Side-chain swaps in a nanobody against molybdopterin synthase sulfur carrier subunit

The target is molybdopterin synthase sulfur carrier subunit: MATVTILYFASLREQLGREQETATVSAEGESVATLLSALRARDAALNDLFEQTPRIRVAINQALGSFQDSVRPGDELAFFPPMTGG

The starting nanobody is: QVQLVESGGGLVQAGGSLRLSCAASGFTFSPEEMAWFRRAPGKEREFVAAITWILGFTYYADSVKGRFTISRDHAKNTVSLQMNSLRPEDTAVYYCAANLRGPDDPYDPDGYDYWGQGTRVTVSA

All structures and binding outcomes described here are computed predictions, and none comes from an experiment.

1. The first swap is Phe57Ala, in the binder's CDR2, where the ring rests against target Ala59, Gln62, Ala78 and Phe80. With it in place, predicted binding is weaker than for the incumbent, the best design so far, which here is the starting nanobody. The variant has no reliable bound pose. Alanine is probably too small to cover this largely nonpolar patch.

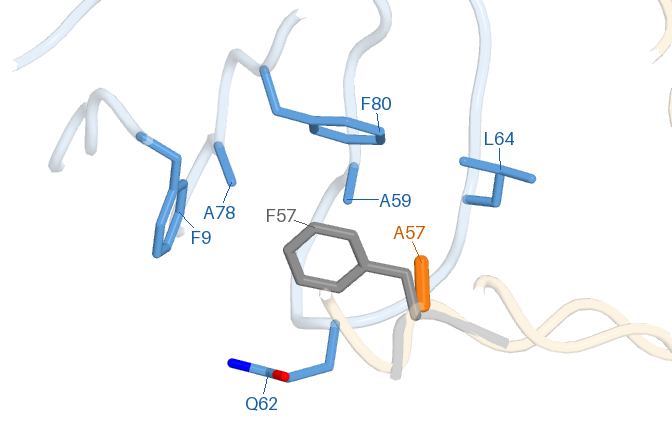
Phe57Ala overlaid on the earlier pose by target Phe9, Ala59, Gln62, Leu64, Ala78 and Phe80, with the old side chain gray, the new one orange and target residues blue. In every panel, a dashed line is a polar contact in that particular model; a bond that most other predictions lack is treated as absent in the text.

2. Pro106Val changes a CDR3 residue that has no consistent contact with the target. Carrying it, the binder is predicted to be impaired relative to the incumbent. Its placement becomes uncertain, and the contacts do not explain the loss.

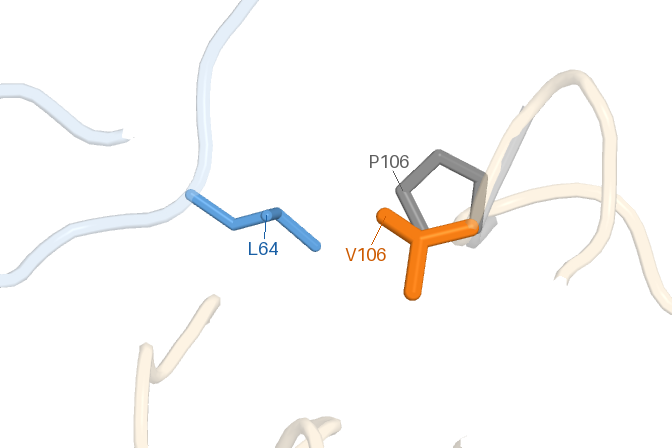
Pro106Val overlaid on the earlier pose, with target Leu64.

3. Glu33Lys reverses the charge of a CDR1 residue that forms a salt bridge with target Arg57. The binder bearing it is expected to engage the target less tightly than the incumbent does. No dependable pose emerges. Lysine likely replaces attraction to the arginine with repulsion between positive charges.

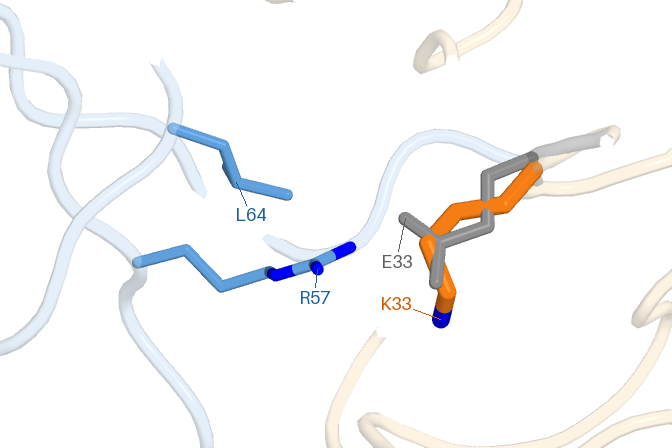
Glu33Lys overlaid on the earlier pose, with target Arg57 and Leu64.

4. Pro103Gly replaces a CDR3 proline that only grazes target Arg57. Introduced into the incumbent, it produces a large gain in predicted binding and is carried forward. Glycine also just grazes that arginine, but CDR1 contacts shift. Binder Ser30 now lies against target Thr84 and hydrogen-bonds to it through its own backbone, while binder Glu32 trades a salt bridge with target Arg57 for a hydrogen bond to the Thr84 backbone. Removing proline's rigid ring may let the binder settle more favorably.

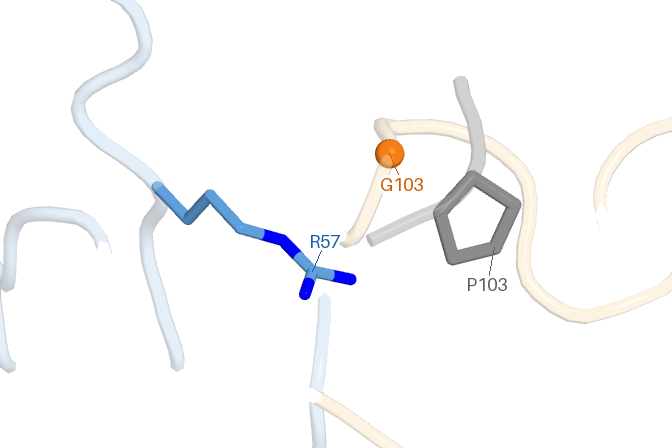
Pro103Gly beside target Arg57.

5. Pro106Val is tried in the new incumbent, where the proline leans on target Leu64. With this swap in place, computed binding is far weaker than for the incumbent. The variant cannot be placed with confidence. In this setting, proline's contact or its restraint on the loop may help hold the pose.

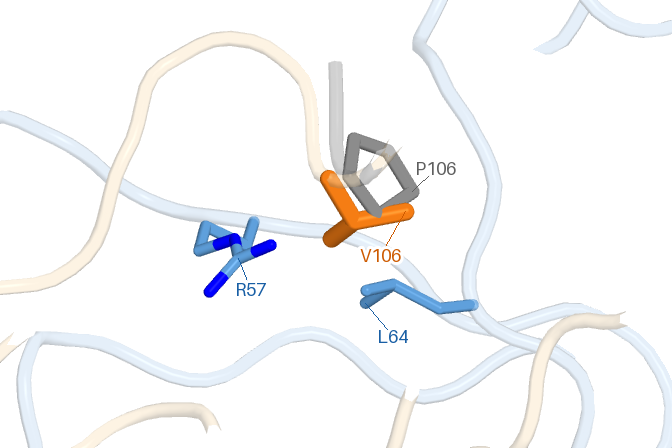
Pro106Val overlaid on the earlier pose, with target Arg57 and Leu64.

6. Phe57Leu exchanges the binder ring that covers target Ala59, Gln62, Leu64, Ala78 and Phe80 for a branched side chain. Carrying it, the binder is severely impaired in modelled binding relative to the incumbent. There is no trustworthy pose to inspect. Since leucine is also nonpolar, hydrophobicity alone seems insufficient here.

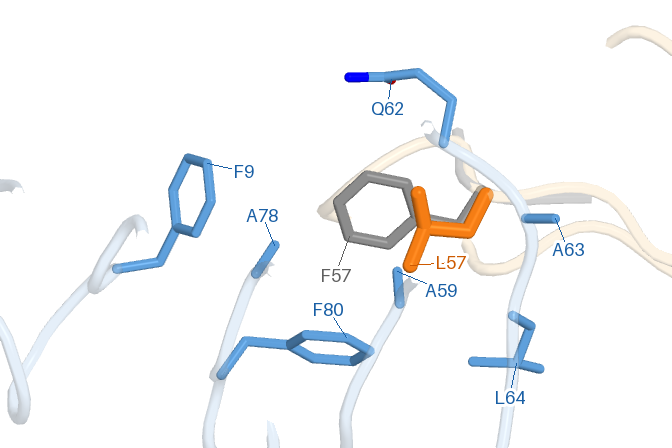
Phe57Leu overlaid on the earlier pose, with target Phe9, Ala59, Gln62, Ala63, Leu64, Ala78 and Phe80.

7. Thr52Ala trims a CDR2 residue that sits against target Leu64. The binder bearing it is predicted to hold the target less tightly than the incumbent does. Alanine only brushes target Leu64 and Phe80, and binder Thr58 loses its backbone hydrogen bond with target Gln62, although binder Arg101 gains contact with target Arg55. Threonine's bulk probably helps keep CDR2 aligned with the target backbone.

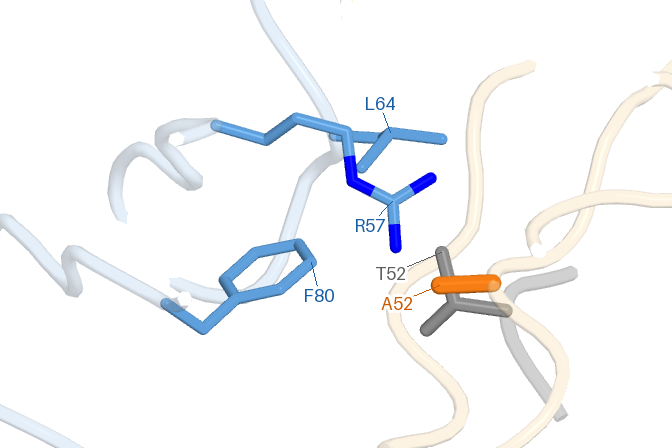
Thr52Ala with target Arg57, Leu64 and Phe80.

8. Tyr59Lys alters a CDR2 residue that lightly touches target Leu64. Introduced into the incumbent, it produces a gain in computed binding and is kept alongside Gly103. Lysine makes fuller contact with that leucine, and binder Thr52 now reaches target Phe80. No salt bridge appears, so the benefit may come from lysine's flexible hydrocarbon stem fitting better than the stiff ring.

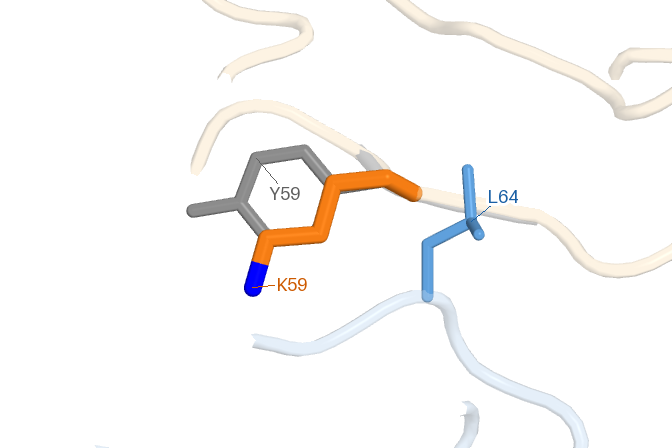
Tyr59Lys beside target Leu64.

9. Phe29Tyr adds a hydroxyl to the CDR1 ring lying on Gly85 and Gly86 at the target's C-terminus. With it in place, predicted binding is weaker than for the incumbent. Tyrosine keeps only the Gly85 contact, and binder Thr52 parts from target Phe80. The hydroxyl may shift the ring along the tail in this particular design.

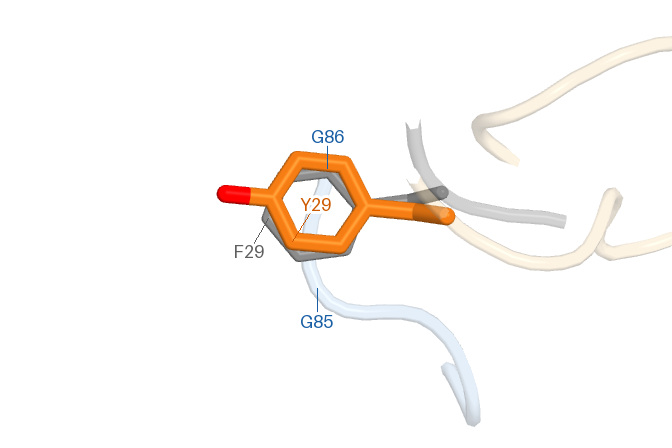
Phe29Tyr with target Gly85 and Gly86.

10. Gly103Trp puts a bulky side chain on a CDR3 residue whose backbone now hydrogen-bonds to target Arg57. Carrying it, the binder is essentially unchanged in predicted binding, and the incumbent stays. Tryptophan skims target Arg55 and Arg57 without that bond, and binder Thr52 loses touch with target Phe80. Such different residues faring alike suggests that the gain in step 4 comes from removing proline more than from glycine's small size.

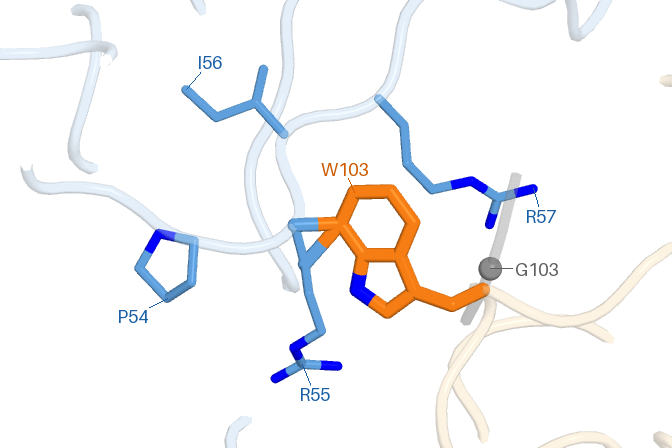
Gly103Trp with target Pro54, Arg55, Ile56 and Arg57.

11. Pro106Val now enters the design containing Gly103 and Lys59, where the proline makes no lasting target contact. The binder bearing it is modelled to engage the target more tightly than the incumbent does, and takes its place. Valine lightly touches target Arg57 and Leu64, while the contact between binder Thr52 and target Phe80 disappears. These small shifts do not explain the gain. Only Tyr59Lys separates this background from that of step 5, so one swap can reverse the predicted effect of another.

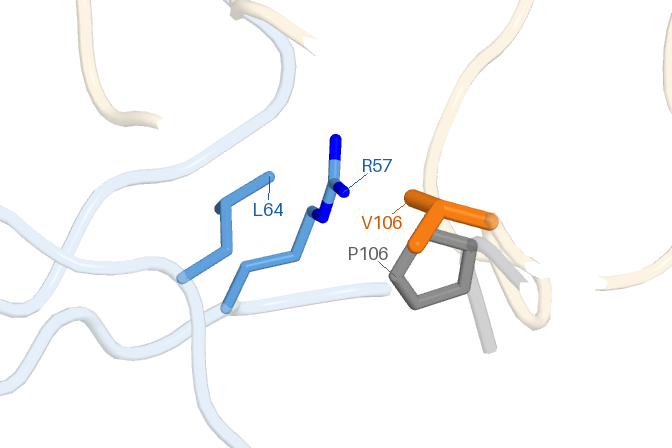
Pro106Val with target Arg57 and Leu64.

12. Phe29Tyr is repeated with Val106 present, the binder's phenylalanine still resting on target Gly85 and Gly86. Introduced into the incumbent, it produces little net change in expected binding and is not adopted. This time tyrosine retains both glycines. Together with step 9, this suggests that covering the tail matters more than the hydroxyl itself.

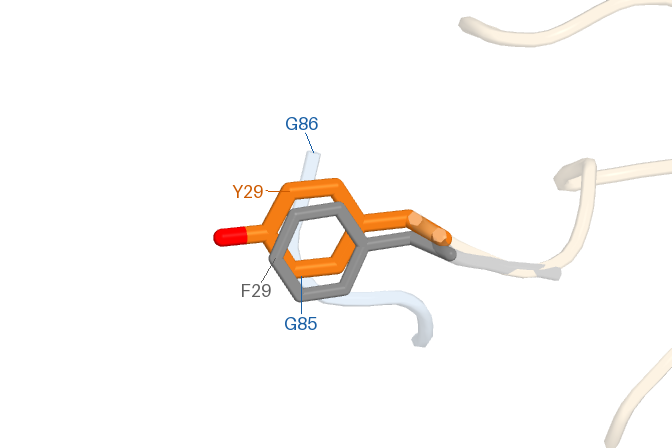
Phe29Tyr beside target Gly85 and Gly86.

13. Pro31Asn replaces a CDR1 proline in marginal contact with target Thr84. With it in place, computed binding is far weaker than for the incumbent. Asparagine finds no stable partner, binder Phe29 leaves target Gly85 and Gly86, and binder Ser30 loses its hydrogen bond to target Thr84. This proline probably shapes the loop so that its neighbors can grip the tail.

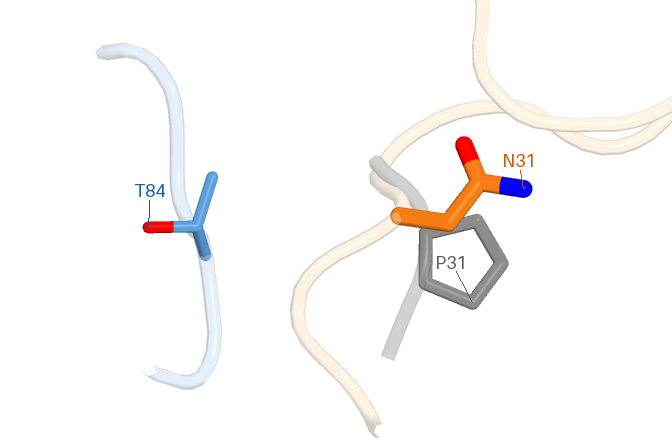
Pro31Asn near target Thr84.

14. Phe57Ser puts a small polar residue where the binder's ring spans target Phe9, Ala59, Gln62, Leu64, Ala78 and Phe80. Carrying it, the binder is predicted to be greatly impaired relative to the incumbent. No convincing pose is found. Serine likely leaves the patch unfilled and offers a hydroxyl poorly suited to it.

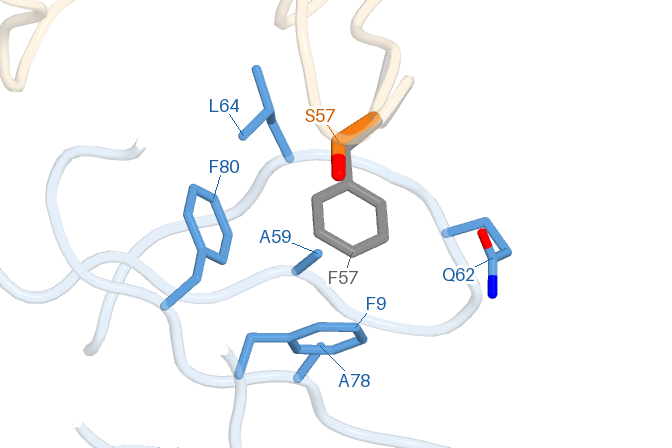
Phe57Ser overlaid on the earlier pose, with target Phe9, Ala59, Gln62, Leu64, Ala78 and Phe80.

15. Val106Gly removes the CDR3 side chain that brushes target Arg57 and Leu64. The binder bearing it is expected to engage the target about as tightly as the incumbent does, so valine stays. Glycine has no persistent contact, but binder Thr52 meets target Phe80 and binder Asp105 meets target Ser66. Valine's own contacts thus seem dispensable, and step 11 may mainly reflect the removal of proline in that background.

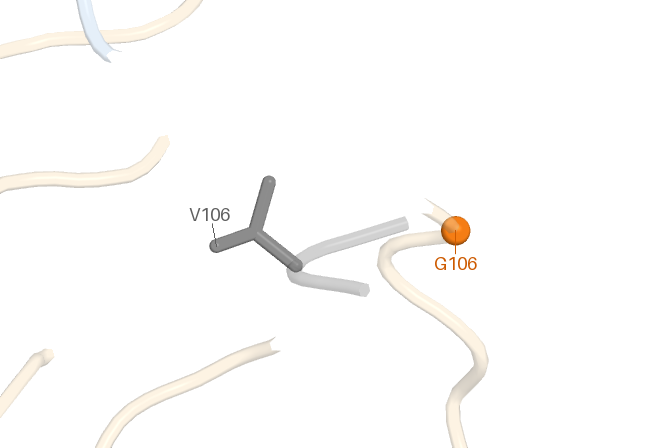
Val106Gly with the old binder overlaid on the new pose and no target residue near enough to draw.

16. Phe57Leu is tried in the current incumbent, whose ring contacts target Phe9, Ala59, Gln62, Leu64, Ala78 and Phe80. The swap produces a large loss in predicted binding and is set aside. Leucine stays on the patch but misses target Phe9 and Ala78. Binder Leu55 also loses target Phe9, and binder Thr58 loses its backbone bond with target Gln62. The broad, flat ring appears both to fill the site and to position the surrounding loop.

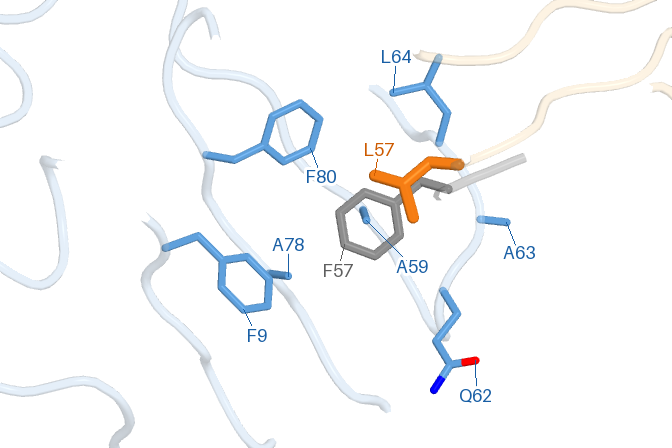
Phe57Leu with target Phe9, Ala59, Gln62, Ala63, Leu64, Ala78 and Phe80.

The best design of the series carries Tyr59Lys, Pro103Gly and Pro106Val, and is predicted to bind far better than the start, in a confidently modelled pose: QVQLVESGGGLVQAGGSLRLSCAASGFTFSPEEMAWFRRAPGKEREFVAAITWILGFTKYADSVKGRFTISRDHAKNTVSLQMNSLRPEDTAVYYCAANLRGGDDVYDPDGYDYWGQGTRVTVSA

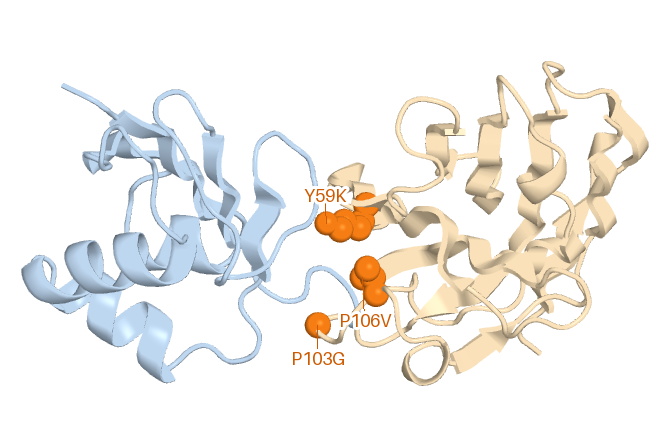
The whole final complex, with the target pale blue, the binder pale orange and the side chains that differ from the start as orange spheres.

The predictions favor a binder whose CDR2 covers the nonpolar face of the target's strands. Binder position 57 calls for phenylalanine, with alanine, serine and leucine all faring worse. Nearby, nonpolar Ile54 and Leu55 meet target Met83, and the backbone of binder Thr58 pairs with target Gln62 and Leu64. Against that leucine, threonine is preferred to alanine at binder position 52, and lysine to tyrosine at 59.

In CDR1, they favor an aromatic ring at 29 over the target's terminal glycines, with phenylalanine the safer choice. Binder Pro31 appears to support this grip, while Ser30 and Glu32 hydrogen-bond to target Thr84 and acidic Glu33 pairs with target Arg57. In CDR3, the backbone of Arg101 bonds to target Arg55, position 103 accepts glycine or tryptophan, and 106 accepts valine or glycine once Lys59 and Gly103 are present.

The modelled outcomes argue against shrinking binder residues 52 or 57, placing a positive charge at 33, giving up Pro31 or keeping Pro103. Any swap at 106 is best judged afresh in the design that will carry it.